Designing a minibinder for an AraC-type domain

The target is an AraC-type arabinose-binding/dimerisation domain-containing protein from Paenibacillus, possibly just one domain of it. Its site is a largely hydrophobic surface of strands, bordered by a loop and a helix.

Target sequence: MANVKERYAPAWTDDSKRLVSAPSPFAKQSLFYVQEIGHFRTLPAYFTERERLDSYLIVFTLDGQGSLTYRGDAYSVSAGQWFWIDCMDYHHYRTHADRLWELLWVHFNGPSAKGYYDCFAEEGR

Starting binder, 76 residues: ETFEELRELVKQFEEAFDELVENPTPEALQKLISILERLVPAMIEFARELSDEDEDEEDEDEDSFFVASIDPVLSN

This is the structural model for those sequences.
Amino acid sequence: MANVKERYAPAWTDDSKRLVSAPSPFAKQSLFYVQEIGHFRTLPAYFTERERLDSYLIVFTLDGQGSLTYRGDAYSVSAGQWFWIDCMDYHHYRTHADRLWELLWVHFNGPSAKGYYDCFAEEGR
Amino acid sequence: ETFEELRELVKQFEEAFDELVENPTPEALQKLISILERLVPAMIEFARELSDEDEDEEDEDEDSFFVASIDPVLSN
């Protein structure tokens, strides 16, 4: 498996929150295990560009606007919209510079995660 | 409707995260995981309903509600 390739600007406000979860013995009994969760209020330089991360990511846009490039397609999200991606594939996202993105996000994985994501991607075609 | 159910689950997820930040206990983490376990199937069902509704409605931006994707966490 290739190494994670990653470029980013960690530009969010001081009141943004992030928690990193350690795996527990009970992860085998749950459908998913949470790797990391956050609630960010972004600043204008915020972006991430990445691929080859063994993780699934769901992002909910609470306010402002973000843009995403994922698997060659470009998207825009605003309040009430969300996305779900497989971080193994190339993705780049950033805040709108004037309408600063407020997002709630979770990185998760687990023995069932791929199956659920494949089901989602098939239904959303 | 499915949209309202999904919005409600997202609100519950946000509240559970806020509780976990303030009181990082195994119970708070398990509550958040249990909400995620309901969110994921709801998101799948929402995607399926959007595909079915394309036959009855013209929505020029059929991917706008759920498709744009990301994570800032691992980029720090």

Every structure and effect on binding described here is computed, not measured. Each step alters the working design, the best so far. Changed residues are the binder's, and the residues they touch are the target's.

1. What does Glu62Tyr+Ile70Leu+Val73Met do? Glu62 has no steady partner, Ile70 rests on Leu57 and Tyr93, and Val73's backbone hydrogen-bonds to Arg18. Prediction: The effect is negative. The binder shifts, Tyr62 and Leu70 hold no contacts, and Met73 only grazes Gly80. Losing the tail's anchors probably outweighs new packing by the first helix.

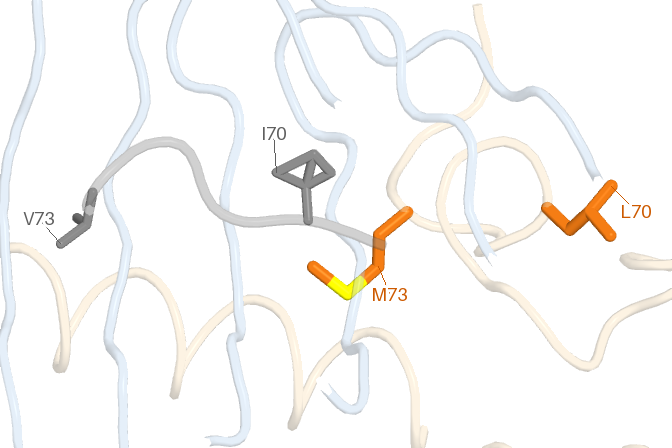
Ile70Leu+Val73Met, with old side chains gray and new ones orange; target residues, otherwise blue, are too distant to be drawn. Only one of the repeated predictions is pictured each time, with dashes for its possible hydrogen bonds; the text counts only contacts that most of the models share.

2. How does Arg7Met+Val67Ile+Val73Pro fare, given that Arg7 is free, Val67 touches Tyr75 and Val73 bonds to Arg18? Prediction: It is expected to hurt. Ile67 keeps Tyr75 and Met7 stays free, but Pro73 loses Arg18, perhaps because proline restricts the backbone.

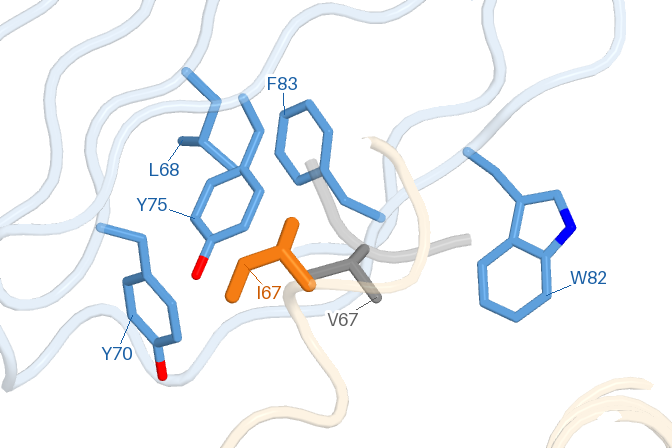
Val67Ile beside target Tyr70, Tyr75 and Trp82.

3. What follows from Glu14Val+Val40Ser+Ile70Leu+Pro72Asp? Glu14 touches Leu104; Val40 nestles among Phe32, Trp84 and Tyr116; Ile70 meets Leu57 and Tyr93; Pro72 is free. Prediction: The set is very damaging, leaving no reliable binding arrangement. Polar serine plausibly suits the aromatic pocket poorly.

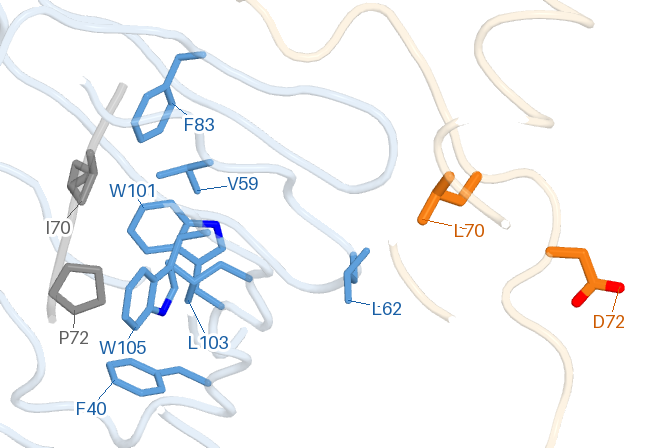
Ile70Leu+Pro72Asp overlaid on the earlier pose, near target Phe83, Trp101 and Trp105.

4. Does Asp56Asn+Ala68Phe+Ile70Leu help or hurt? Asp56 is free, Ala68 brushes Leu68, Trp82, Phe83 and Trp84, and Ile70 meets Leu57 and Tyr93. Prediction: It is expected to help, and becomes the working design. The binder shifts, setting Phe68 against Trp82, Phe120 and Gly124, and Leu70 against Gly80 and Trp82. Their backbones hydrogen-bond to those of Trp82 and Gly80, respectively. Binder Phe66 trades Trp82 for Tyr70 and Ala121, while Asn56 stays free. Strand-like pairing and aromatic packing probably secure the tail.

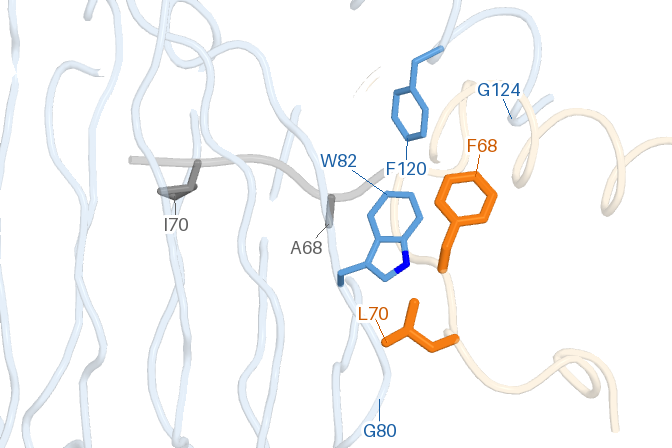
Ala68Phe+Ile70Leu with target Gly80, Trp82, Phe120 and Gly124.

5. What about Phe13Arg+Val21Ile+Phe66Leu? Phe13 covers Leu104 and Val106, Val21 touches Lys17 and Leu19, and Phe66 meets Tyr70 and Ala121. Prediction: The effect is strongly negative, and the binder cannot be placed with confidence. Burying arginine's charge against hydrophobic strands is a likely cause.

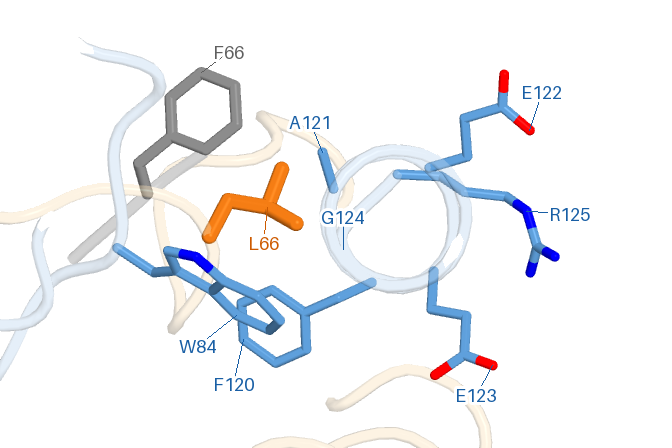
Phe66Leu near target Trp84, Phe120 and Ala121.

6. How does the interface take Phe17Glu+Val40Met+Phe68Met? Phe17 spans Lys17, Leu19, Ile37, Gly38 and His39; Val40 fills its aromatic pocket; Phe68 meets Trp82, Phe120 and Gly124. Prediction: The changes hurt badly, and no dependable complex emerges. Two packing rings disappear, and methionine may crowd valine's pocket.

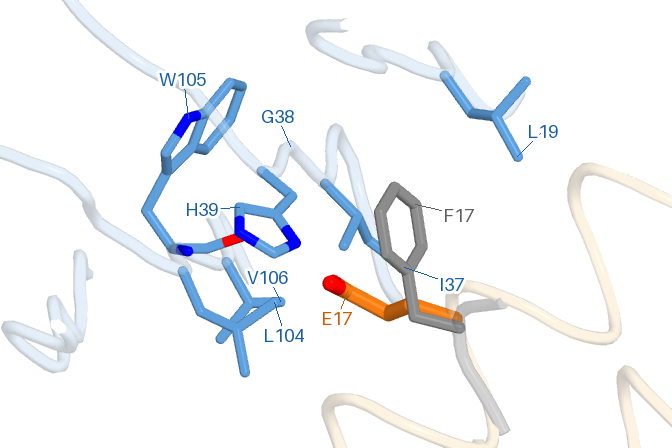
Phe17Glu overlaid on the earlier pose, near target Ile37, Gly38 and His39.

7. What comes of Leu6Phe+Phe17Tyr+Glu37Asp+Arg48Glu? Leu6 touches Trp82, Phe17 lies over Gly38, Glu37 bonds to Leu31's backbone, and Arg48 forms a salt bridge with Glu123. Prediction: This is highly damaging, with the binder's position uncertain. Glu48 may repel Glu123, and the shorter Asp37 may fall short of Leu31.

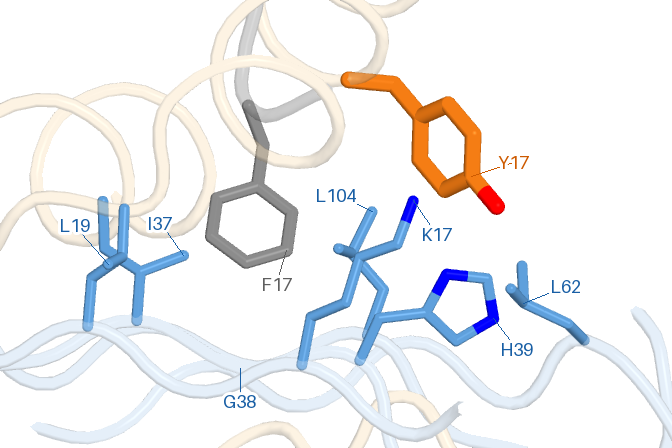
Phe17Tyr overlaid on the earlier pose, near target Lys17, Ile37 and His39.

8. Which way does Gln30Leu+Arg48Asn+Ser64Asp go? Gln30 touches Phe26, Arg48 pairs with Glu123, and Ser64 grazes Tyr75. Prediction: The effect is sharply negative, with no trustworthy fit. Neutral asparagine cannot keep the salt bridge, which may contribute.

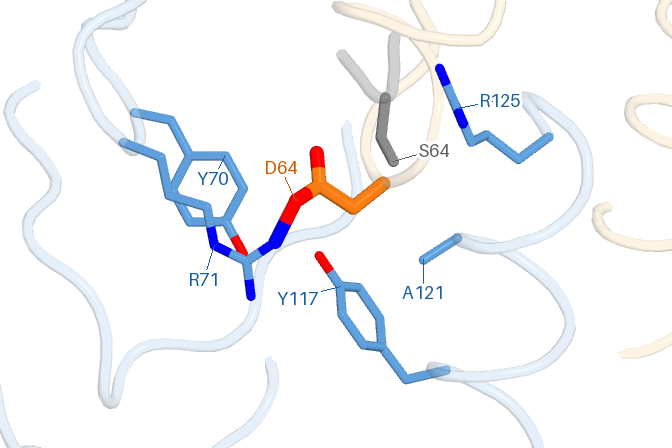
Ser64Asp near target Tyr70, Arg71 and Arg125.

9. What happens with Leu20Phe+Val21Ala+Glu37Ile? Leu20 and Val21 share Leu19, Val21 also meets Lys17, and Glu37 lies against Leu31 and Phe32. Prediction: It is expected to hurt greatly, leaving the complex unresolved. Isoleucine's side chain cannot hydrogen-bond to Leu31, and the resized pair may fit Leu19 poorly.

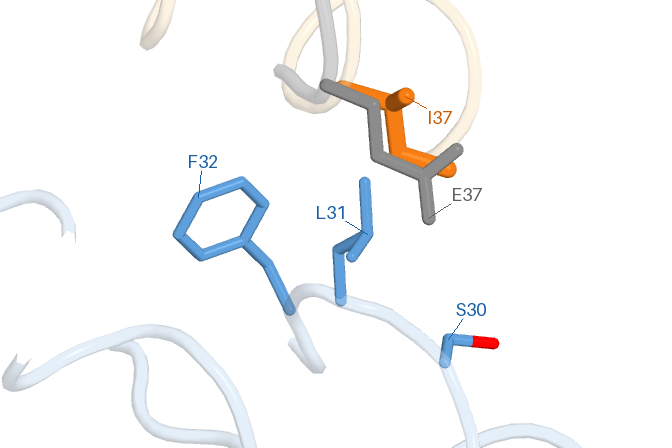
Glu37Ile beside target Ser30, Leu31 and Phe32.

10. How does Leu20His+Leu32Met+Glu37Lys+Phe66Val compare? Leu20 touches Leu19, Leu32 meets Ile37, Glu37 bonds to Leu31, and Phe66 meets Tyr70 and Ala121. Prediction: It is severely damaging, and no clear placement results. The charge reversal and reduced hydrophobic packing could both matter.

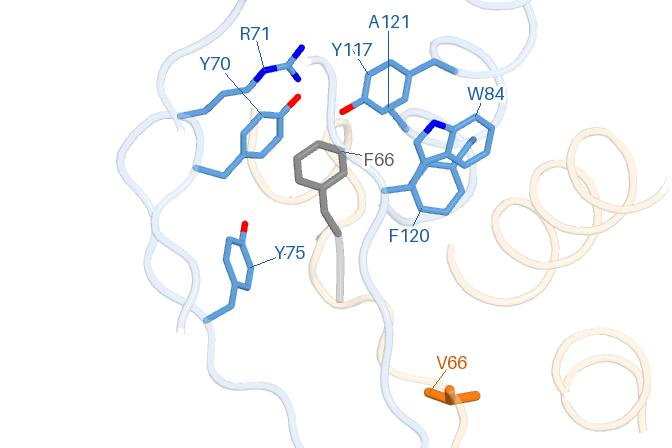
Phe66Val overlaid on the earlier pose, near target Tyr70, Tyr75 and Ala121.

11. What does Phe13Val+Phe66Trp+Phe68Ser bring? Phe13 covers Leu104 and Val106, Phe66 meets Tyr70 and Ala121, and Phe68 pairs with Trp82's backbone. Prediction: A large negative effect follows. The binder shifts and Trp66 reaches Phe60 and Trp82, but Val13 only skims Leu104. Ser68 still touches Trp82 and Phe120 without the backbone bond, and binder Glu37 loses its bond to Leu31. One larger ring apparently cannot replace two lost ones.

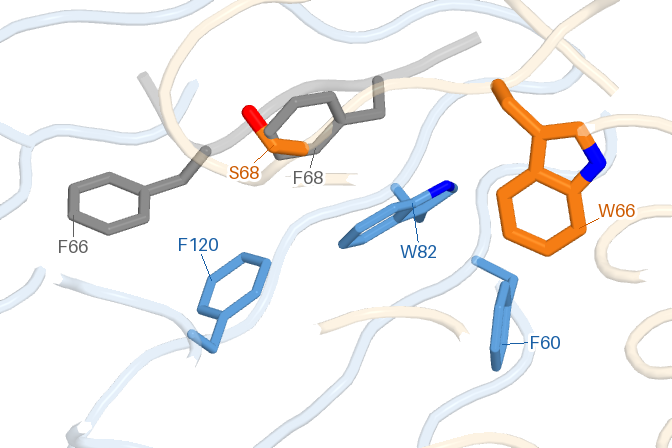
Phe66Trp+Phe68Ser with target Phe60, Trp82 and Phe120.

12. What results from Glu14Ala+Ile33Pro+Glu37Asp+Leu39Lys, where the old residues touch Leu104, Val34, Leu31 and Phe60, respectively? Prediction: The combination hurts severely, yielding no credible arrangement. Proline probably disrupts the binder's second helix, while lysine brings charge onto a hydrophobic patch.

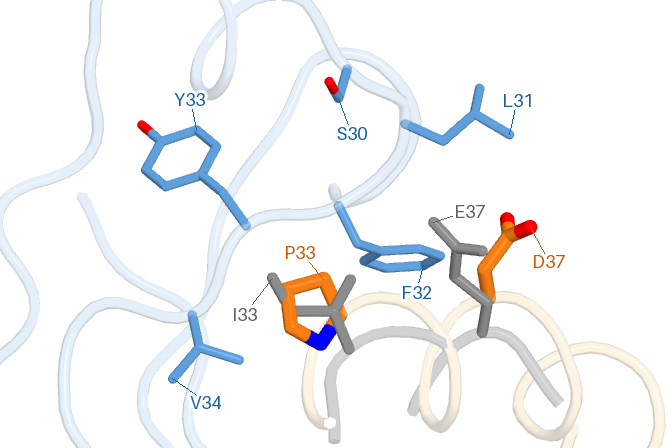
Ile33Pro+Glu37Asp near target Leu31, Phe32 and Val34.

13. Does Phe17Tyr+Ser64Gly+Phe65Pro help or hurt? Phe17 lies over Gly38 and its neighbours, Ser64 grazes Tyr75, and Phe65 touches Arg125. Prediction: It is very damaging. Yet Tyr17 hydrogen-bonds to the backbones of Lys17 and His39, Pro65 meets Tyr70, Tyr75 and Ile85, and Gly64 makes glancing contacts. These contacts do not explain the loss; glycine and proline may destabilise the binder's third helix.

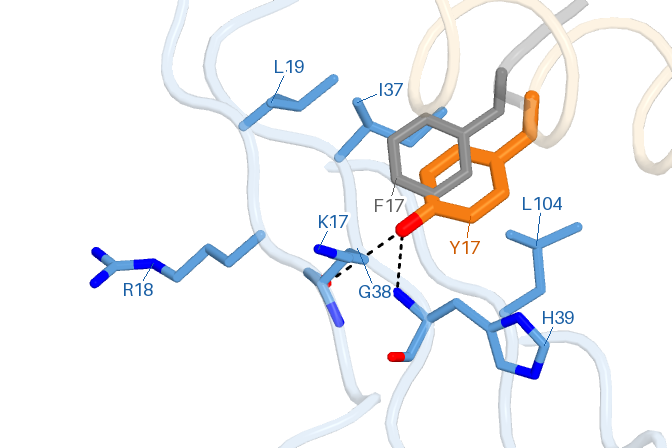
Phe17Tyr among target Lys17, Gly38, His39 and Leu104.

14. How does Val10Ile+Phe17Tyr+Ile33Thr+Val73Met fare? Val10 touches Phe60, Phe17 lies over Gly38 and its neighbours, Ile33 meets Val34, and Val73 is now free. Prediction: It is advantageous, and becomes the working design. In a shifted pose, Ile10 keeps Phe60, which binder Phe13 and Met43 also reach. Tyr17 covers Ile37, Gly38, His39 and Leu104 and bonds to His39's backbone. Thr33 only brushes Phe32 and Val34, and Met73 is free. Binder Asp63 leaves the like-charged Asp73, and Leu70 stops packing against Gly80. Fuller coverage of Phe60 and the added hydrogen bond may explain the gain, though no change is isolated.

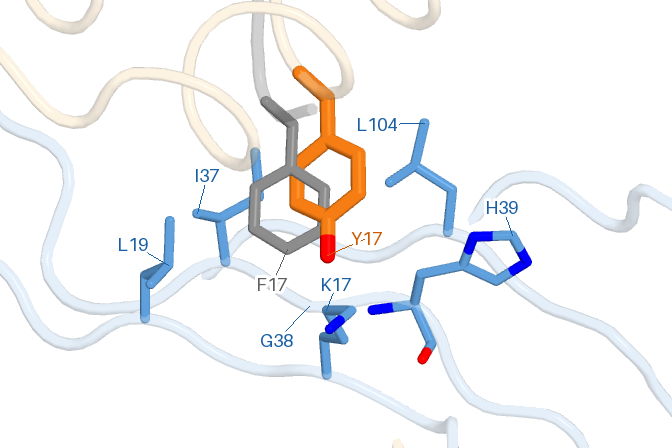
Phe17Tyr among target Ile37, Gly38, His39 and Leu104.

15. What about Arg48Val+Phe66Val+Asp71Gln? Arg48 pairs with Glu123, Phe66 now just brushes Tyr75 and Ala121, and Asp71 is free. Prediction: The effect is strongly negative, with no convincing complex. Losing the salt bridge may matter, as may placing two valines in helices, which they favor only weakly.

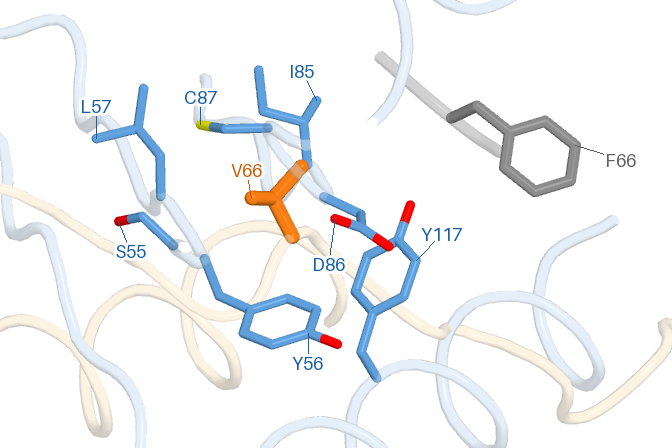
Phe66Val overlaid on the earlier pose, near target Tyr56, Ile85 and Tyr117.

16. What follows from Leu36Glu+Phe68Leu+Asp71Tyr+Pro72Ala? Leu36 touches Phe32 and Phe108, Phe68 meets Trp82, Phe83 and Phe120, and Asp71 and Pro72 are free. Prediction: It is expected to hurt greatly, leaving the binder's position in doubt. Glutamate between aromatic rings is probably costly, and leucine may fill Phe68's space poorly.

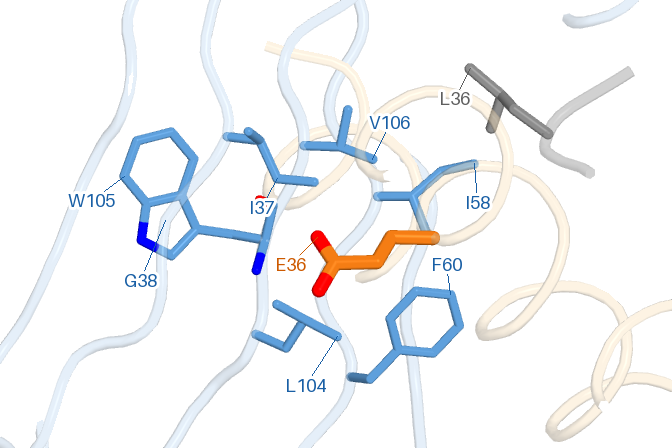
Leu36Glu overlaid on the earlier pose, near target Ile37, Ile58 and Phe60.

The best design comes from step 14 and carries Val10Ile+Phe17Tyr+Ile33Thr+Asp56Asn+Ala68Phe+Ile70Leu+Val73Met. It is predicted to be far better than the start, with a confidently modelled interface.

Final sequence: ETFEELRELIKQFEEAYDELVENPTPEALQKLTSILERLVPAMIEFARELSDEDENEEDEDEDSFFVFSLDPMLSN

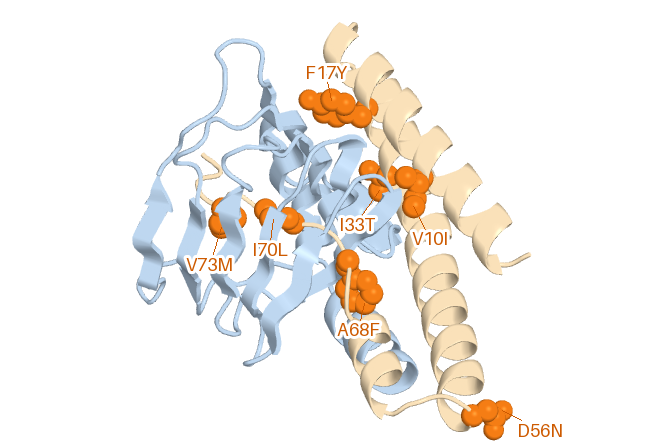
The final complex, with the target pale blue, the binder pale orange and side chains that differ from the start as orange spheres.

The predictions favor a hydrophobic face on two binder helices. The first places Leu6 on Trp82, Ile10 on Phe60, and aromatic rings at 13 and 17 on Ile37 and Leu104, with tyrosine at 17 adding a hydrogen bond. The second sets nonpolar Leu36, Leu39, Val40, Met43 and Ile44 against the target's Phe32, Phe60, Trp84 and Tyr116. At the edges, the favored designs keep Glu37 bonded to Leu31's backbone and Arg48 paired with Glu123. In the tail, they use Phe68 to pack against Trp82 and Phe120 while pairing backbones with Trp82.

The predictions disfavor charged or small polar residues in the hydrophobic face, loss of its rings or edge bonds, and proline or glycine within helices. Because changes always come in groups, each single-position preference remains an inference.